Substitutions in a minibinder directed at a bacterial ferredoxin

Target sequence, bacterial ferredoxin: MPHQTHTSTAMNDCIQQCLACYTTCQQTALTHCLELGGEHVEPTHFRLMIDCAEVCRSAAALMANGSAFHAAQCVVCADICRACAESCKRVGDMDNCVQACERCAESCEAMASGGGRSATGHTAGTSARAS

Starting sequence of the 94-residue minibinder: MSELFRLIRELWRVAKRQVEAGGASEEIRALYKTADATHRVFQLFDGDLSQEALVIRILLGHFEKMLSRLSDTAESREARAIIREIIRYAARQQ

Co-folded model of the target and the binder:
């Protein structure tokens, strides 16, 4: 029993993907996007970049802390990462963010599914269709 | 309005005037593009960008790069002065 909290290999990978996505989106928004201007600072796109960075940081923290709410946060994180990746594809010259967001979203989706029949399972129909 | 946002707006205003007057150098036109994007982002968040150490450090680098791309000429003098003031202010937030 080496730890107080049991963190799976999958969860550790998800934490790392979230931290990578956080730093990639934050740095790219405040350097690359500010330098390019135009579509790269369009309000909807730029808010998605900042929102994605913030939710990824939060999801990583909840997983690392062993929070019972990490799976729910991963659902939100995956949704925002998918939206951010699509926005990055649309504006172009954002390949690093597209890749980071897609990897993070995939990992968060797996983490959310791995939550199984938890307290959130009371809304089974919603859980089965939501994603 | 925050002092950082006020200085960013002043930089944008100076660069905008120079480009609109015509005859601006490529350095000033590039400055205006970046200053305009920075100003629009700060307007979007009303100066409420995160106070995280990472955000402040990235912004310092952004303005240091902006300054380094401007030759020290009569044309650039006012913009360079404002950028130096921004850098000084942001560094104090560290």
């Amino acid at each position: 029993m080496p730890h107080q909290t049991h963190t799976s290999t999958a969860m550790n990978d998800c934490i790392q993907q979230c931290l990578a996505c956080y730093t990639t989106c934050q740095q790219t928004a405040l350097t690359h996007c500010l330098e390019l201007g135009g579509e790269h600072v369009e309000p909807t796109h730029f808010r998605l970049m900042i929102d994605c960075a913030e939710v990824c940081r939060s999801a990583a923290a909840l997983m690392a802390n062993g929070s019972a709410f990490h799976a729910a946060q991963c659902v939100v994180c995956a949704d925002i990462c998918r939206a951010c990746a699509e926005s990055c594809k649309r504006v172009g010259d954002m390949d690093n963010c597209v890749q980071a967001c897609e990897r993070c979203a995939e990992s968060c989706e797996a983490m959310a599914s791995g939550g199984g029949r938890s307290a959130t399972g009371h809304t089974a129909g919603t859980s089965a269709r939501a994603s | 309005m925050s002092e950082l946002f006020r200085l960013i707006r002043e930089l944008w205003r100076v660069a905008k005037r120079q480009v609109e007057a015509g005859g601006a150098s490529e350095e000033i036109r590039a400055l205006y593009k970046t200053a305009d994007a920075t100003h629009r982002v700060f307007q979007l968040f009303d100066g409420d960008l995160s106070q995280e150490a990472l955000v402040i450090r990235i912004l310092l680098g952004h303005f240091e790069k902006m300054l380094s791309r401007l030759s020290d000429t009569a044309e650039s003098r006012e913009a360079r002065a404002i950028i130096r003031e921004i850098i000084r202010y942001a560094a104090r937030q560290q």

The site was mostly helical. Target Leu30, Leu34, Val41, Pro43, Phe46 and Ile50 formed a nonpolar surface, accompanied by Tyr22, Gln26, Gln27, Thr31 and the charged Glu35, Arg47 and Glu54. The binder met it with its second and third helices. All structures were predicted, and every statement about binding was computed from their interfaces, not measured. Substitutions were made in the binder, and each design was compared with its parent sequence, the best obtained up to that point.

(1) F45K made predicted binding much weaker. Binder Phe45, in helix 2, had rested against target Phe46 and Ile50, and with lysine there the model found no reliable binding arrangement. Exchanging an aromatic ring for a charge probably removed nonpolar packing and added the cost of drawing that charge out of water.

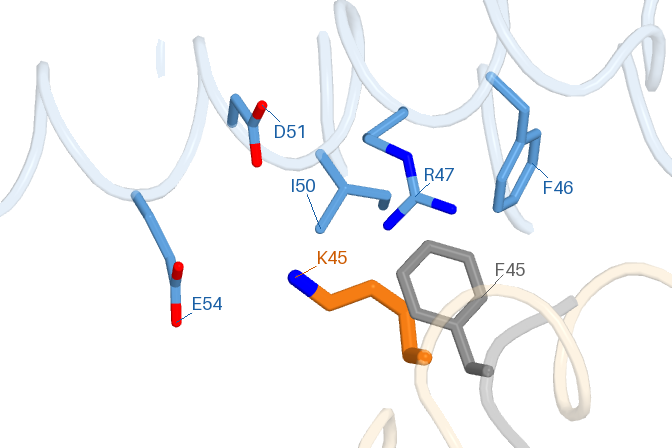
F45K near target Phe46, Arg47, Ile50 and Glu54, with the old side chain in gray, the new one in orange and target residues in blue. Dashes in these pictures mark polar contacts in a single prediction; some don't hold up in repeat predictions, and the text doesn't count them.

(2) The design carrying A37L and K65M was far less likely to bind, by the model. Binder Ala37 had fitted against target Leu34 and Val41, while binder Lys65 had formed a salt bridge with target Glu35. The new complex was too uncertain to interpret. Leucine may have crowded a tight space, and methionine cannot form the ion pair, but these effects were not separated.

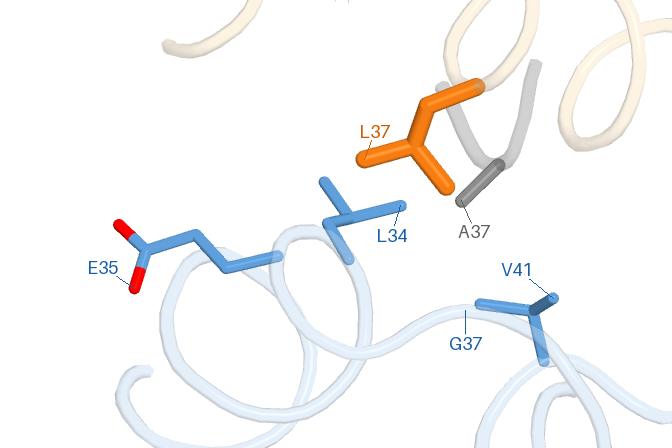
A37L beside target Leu34, Glu35, Gly37 and Val41.

(3) With V41F and V55Y, predicted binding fell sharply. Binder Val41 had contacted target Leu34, Val41 and Phe46, and binder Val55 had met target Leu30. No dependable placement emerged, possibly because one or both aromatic rings were too bulky to let the helices lie close to the target.

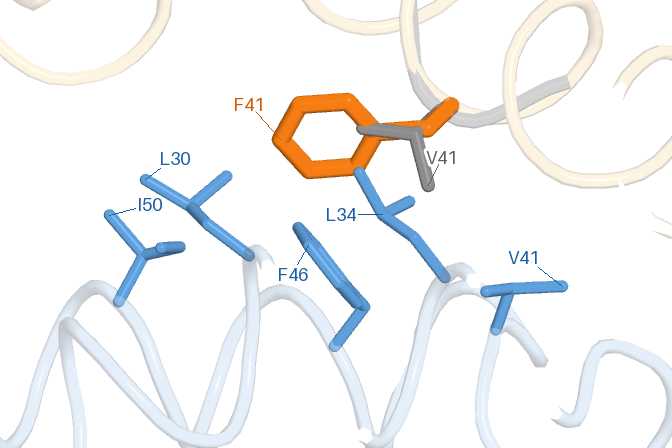
V41F, laid onto the parent's pose, with target Leu30, Leu34, Val41, Phe46 and Ile50.

(4) K33E weakened predicted binding. Binder Lys33 had only grazed target Glu35 and Leu36, and the glutamate made no consistent contact. The backbone hydrogen bond between binder Leu44 and target Arg47 also disappeared. Repulsion from target Glu35 was a plausible cause, since charges interact even without close packing.

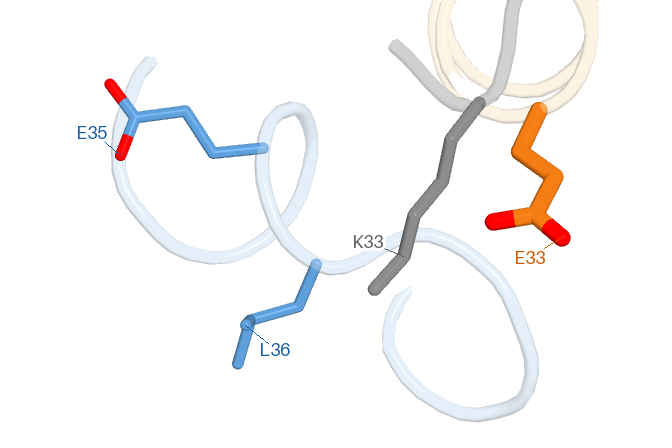
K33E next to target Glu35 and Leu36.

(5) L59F left the binder much less likely to bind, by the model. Binder Leu59, in helix 3, had made marginal contact with target Leu30 and Leu34, and the phenylalanine design could not be positioned with confidence. Light contact apparently did not imply room for a larger, rigid side chain.

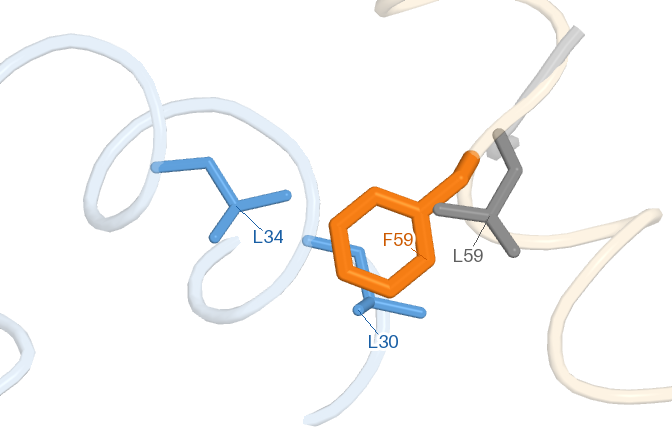
L59F, superimposed on the parent's pose, with target Leu30 and Leu34.

(6) Combining V41M with L44F gave far weaker predicted binding. Binder Val41 had sat among target Leu34, Val41 and Phe46. Binder Leu44 had lain against target Pro43, Phe46 and Arg47, with a backbone hydrogen bond to the last. Both replacements added volume, so crowding could explain the absence of a well-defined complex, although neither could be singled out.

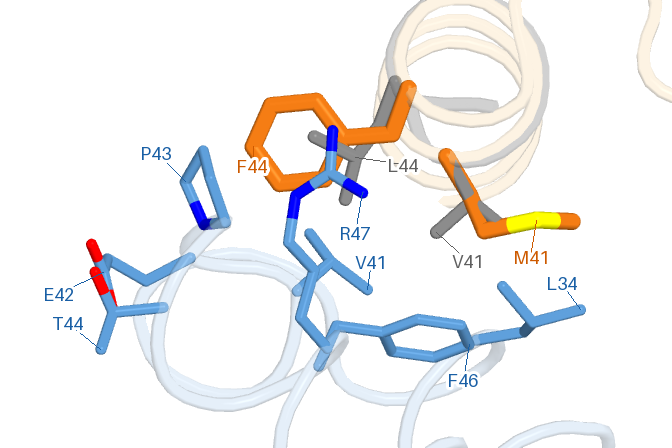
V41M and L44F, laid onto the parent's pose, with target Leu34, Val41, Pro43, Phe46 and Arg47.

(7) L54M made predicted binding much stronger. Binder Met54 touched the same target residues as the leucine, Tyr22 and Gln26, so its own contacts did not explain the gain. Farther along helix 3, binder Leu59 now packed against target Leu30, and target Glu35 gained packing from binder Lys65 and a salt bridge from binder Arg69. Binder Leu44 lost its backbone hydrogen bond. The flexible, unbranched methionine may have let the helix settle differently. This design became the parent sequence.

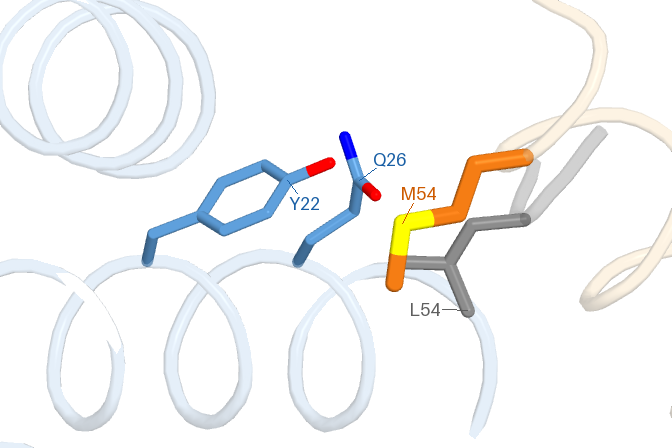
L54M beside target Tyr22 and Gln26.

(8) By the model, L59N with R69E made binding far less likely. Binder Leu59 had contacted target Leu30 and binder Arg69 had paired with target Glu35, whereas the new design had no trustworthy pose. A polar amide facing a leucine and an acid facing another acid were both plausible liabilities.

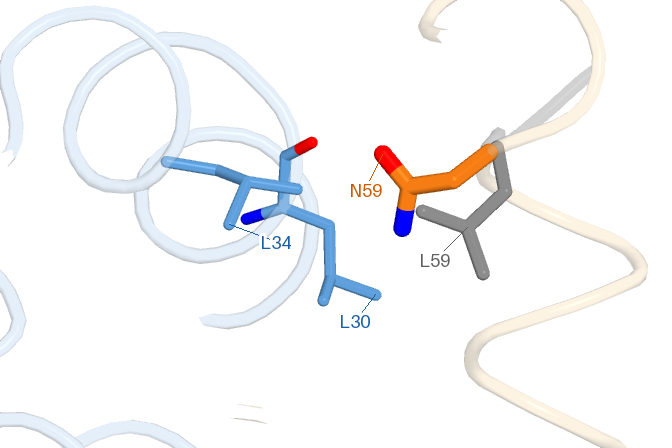
L59N with target Leu30 and Leu34.

(9) Predicted binding was much weaker after A37V and F45L. Binder Ala37 had adjoined target Leu34 and Val41, and binder Phe45 had spanned target Pro43, Phe46, Arg47 and Ile50. Although both positions stayed nonpolar, the model did not settle on a complex. This suggested that shape mattered, with valine too large, leucine too poor a substitute for the ring, or both.

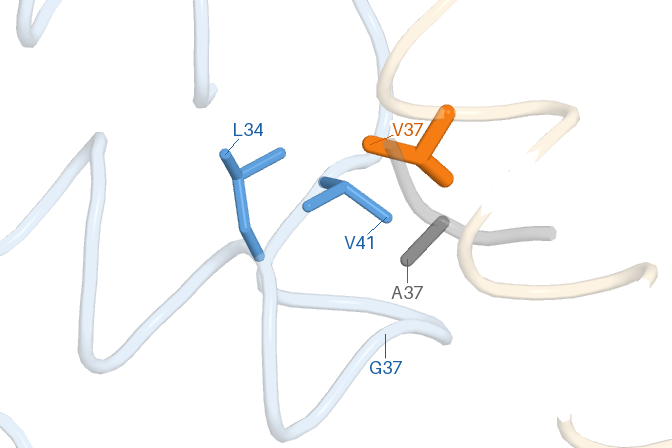
A37V near target Leu34, Gly37 and Val41.

(10) K33L together with L49Y greatly weakened predicted binding. Binder Lys33 had leaned on target Leu36, and binder Leu49 had just reached target Leu30 and Ile50. The new contacts could not be assigned reliably. Loss of a positive charge near target Glu35, or a poor fit of the larger tyrosine, might have been responsible.

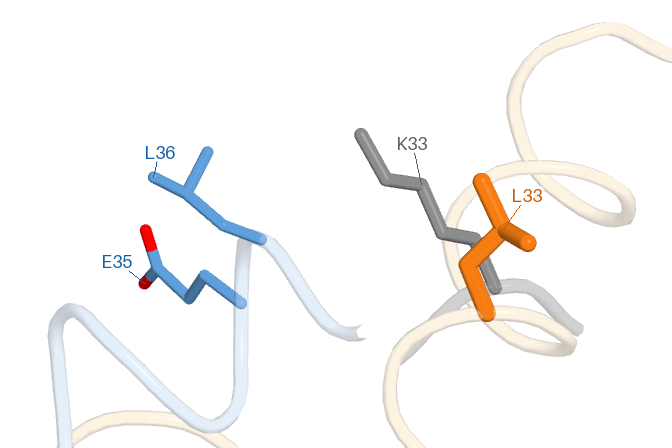
K33L, overlaid on the parent's pose, with target Glu35 and Leu36.

(11) The M54F and R69N design was less likely to bind, by the model. Binder Phe54 kept the contacts with target Tyr22 and Gln26 and added Thr23, but binder Asn69 offered nothing in place of the salt bridge to target Glu35. The lost ion pair may have outweighed the added packing, or the ring itself may have fitted less well.

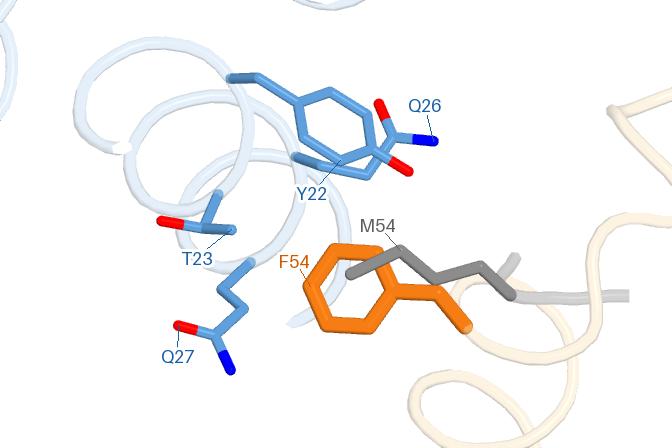
M54F among target Tyr22, Thr23, Gln26 and Gln27.

(12) T34V and E52D strengthened predicted binding. Binder Val34, like the threonine, only brushed target Leu34 and Glu35. In the binder loop, Glu52 had lain near the like-charged target Glu54, whereas the shorter Asp52 formed a salt bridge with target Arg57. Binder Met54 meanwhile lost its packing against target Tyr22 and Gln26. Better charge pairing was one possible explanation, although the valine could also have contributed. Both substitutions were carried forward.

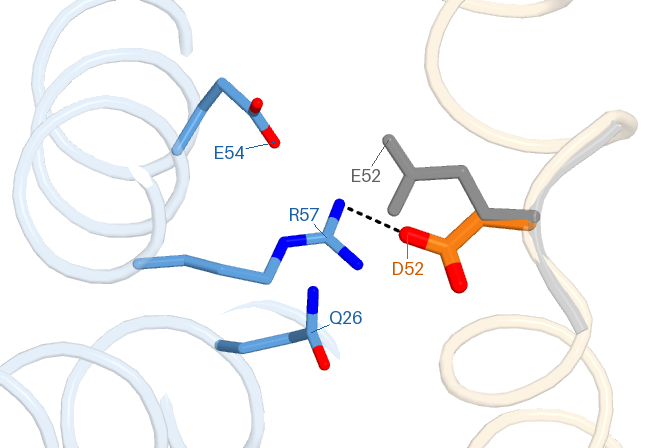
E52D with target Gln26, Glu54 and Arg57.

(13) I56Y led to weaker predicted binding. Neither side chain made a persistent contact with the target, so the effect was presumably indirect. Binder Asp52 exchanged its salt bridge for a hydrogen bond to target Tyr22, and binder Leu59 lost its packing against target Leu30. Binder Leu44 gained packing and a backbone hydrogen bond with target Arg47, apparently without compensating.

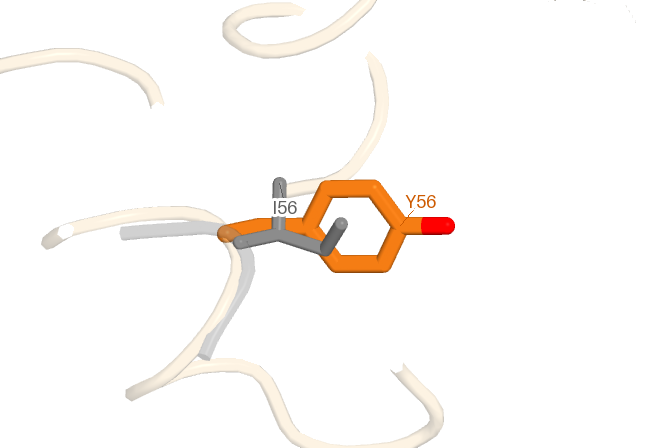
I56Y, with no target residue near enough to be drawn.

(14) After I58T, predicted binding was essentially unchanged. Binder Ile58 had covered target Gln26, Gln27 and Leu30, while the threonine retained only Leu30, and binder Asp52 came close to target Glu54. Packing against the two glutamines therefore seemed dispensable at this position. The parent sequence was retained.

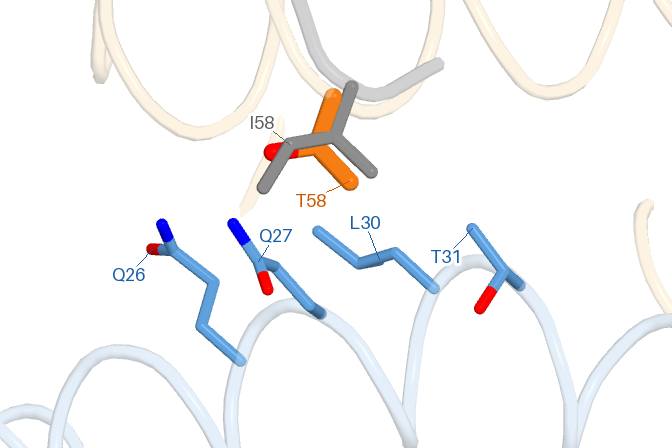
I58T beside target Gln26, Gln27, Leu30 and Thr31.

(15) V55Q made the binder less likely to bind, by the model. Binder Gln55 preserved the valine's contacts with target Gln26 and Leu30 and added a hydrogen bond to Gln26. Binder Leu44 and Leu49 also gained packing, but binder Asp52 lost its salt bridge to target Arg57. That loss, or the cost of placing an amide against target Leu30, may have exceeded the gains.

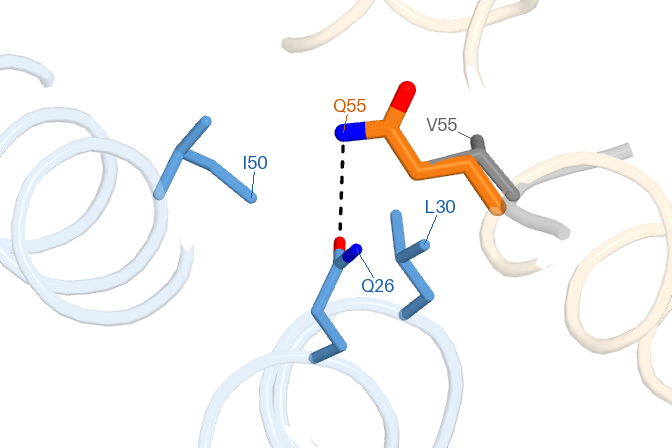
V55Q near target Gln26, Leu30 and Ile50.

(16) With D48G and H62Q, predicted binding was stronger. Binder Gly48 gave up the aspartate's salt bridge to target Arg47. Binder His62 had rested on target Leu34, whereas Gln62 lay against target Thr31 and hydrogen-bonded to Glu35. The salt bridges of binder Asp52 and Arg69 were also lost. Glutamine may have suited this polar border better, but its effect was not isolated from that of the glycine. The pair entered the parent sequence.

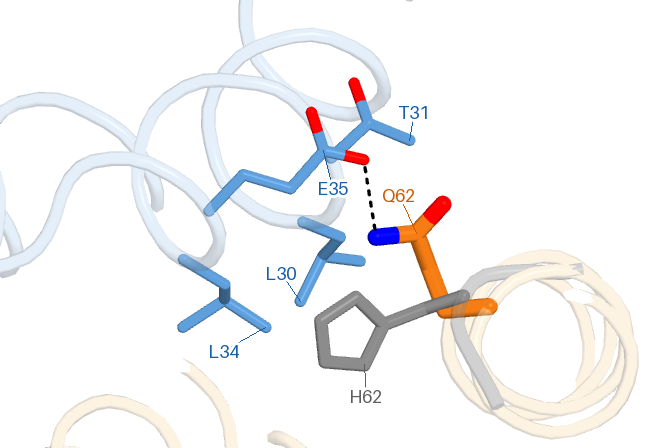
H62Q with target Leu30, Thr31, Leu34 and Glu35.

(17) R40F plus Q62Y produced a large drop in predicted binding. Binder Arg40 had skimmed target Gly38 and Val41, and binder Gln62 had engaged target Thr31 and Glu35. No credible pose was obtained. Tyrosine may have failed to reproduce the glutamine's hydrogen bond, or either ring may have been difficult to accommodate.

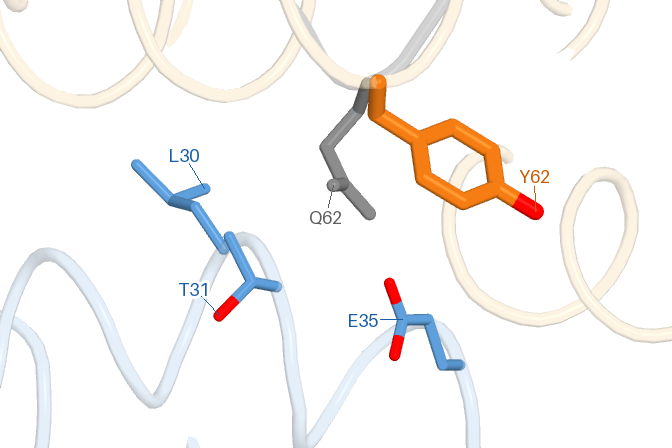
Q62Y, laid onto the parent's pose, with target Leu30, Thr31 and Glu35.

(18) The design with L44M and M54V was about as likely to bind as its parent, by the model. Binder Met44 contacted target Pro43 as the leucine had, and binder Val54, like the methionine, scarcely reached target Tyre22 and Gln26. Both positions appeared tolerant of these nonpolar exchanges in this background, and neither substitution was kept.

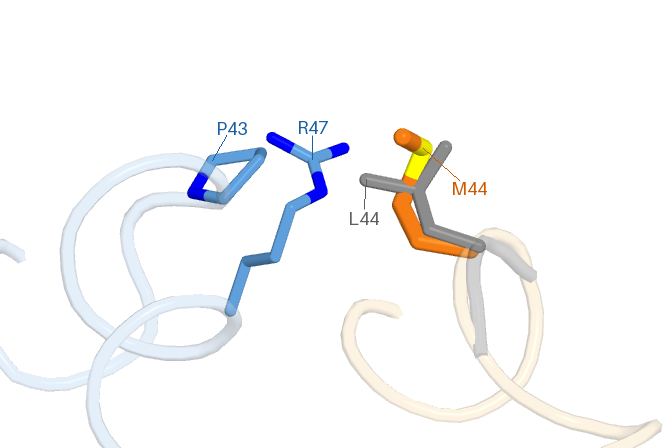
L44M next to target Pro43 and Arg47.

Design 16 was the best overall. It carried T34V, D48G, E52D, L54M and H62Q, its interface was modelled with confidence, and its predicted binding was much stronger than that of the starting sequence.

Final sequence: MSELFRLIRELWRVAKRQVEAGGASEEIRALYKVADATHRVFQLFDGGLSQDAMVIRILLGQFEKMLSRLSDTAESREARAIIREIIRYAARQQ

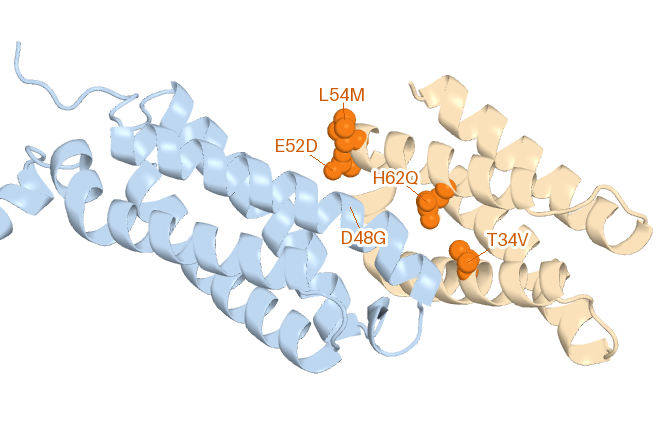
The whole final complex, with the target in pale blue, the binder in pale orange and side chains that differ from the start as orange spheres.

The predictions favored a closely fitted nonpolar core. In binder helix 2, this meant a small Ala37 and compact Val41 against target Leu34 and Val41, and an aromatic Phe45 across target Pro43, Phe46, Arg47 and Ile50. In helix 3, binder Val55 and Ile58 covered target Leu30, with threonine tolerated at 58. Around this core, the favored designs placed binder Lys33 against target Leu36 and presented target Glu35 with a hydrogen-bond donor, Gln62, and a positive charge, Lys65. Methionine at binder position 54 gave the only large gain, although it later made little direct contact and appeared replaceable.

The predictions disfavored lysine at binder position 45, glutamate at 33, glutamine at 55 and aromatic rings at 56 or 59. Every design with a larger residue at 37 or 41 also fared much worse, though always alongside a second substitution. Additional contacts alone were a poor guide, since predicted binding weakened in designs that gained hydrogen bonds and strengthened in one that lost salt bridges.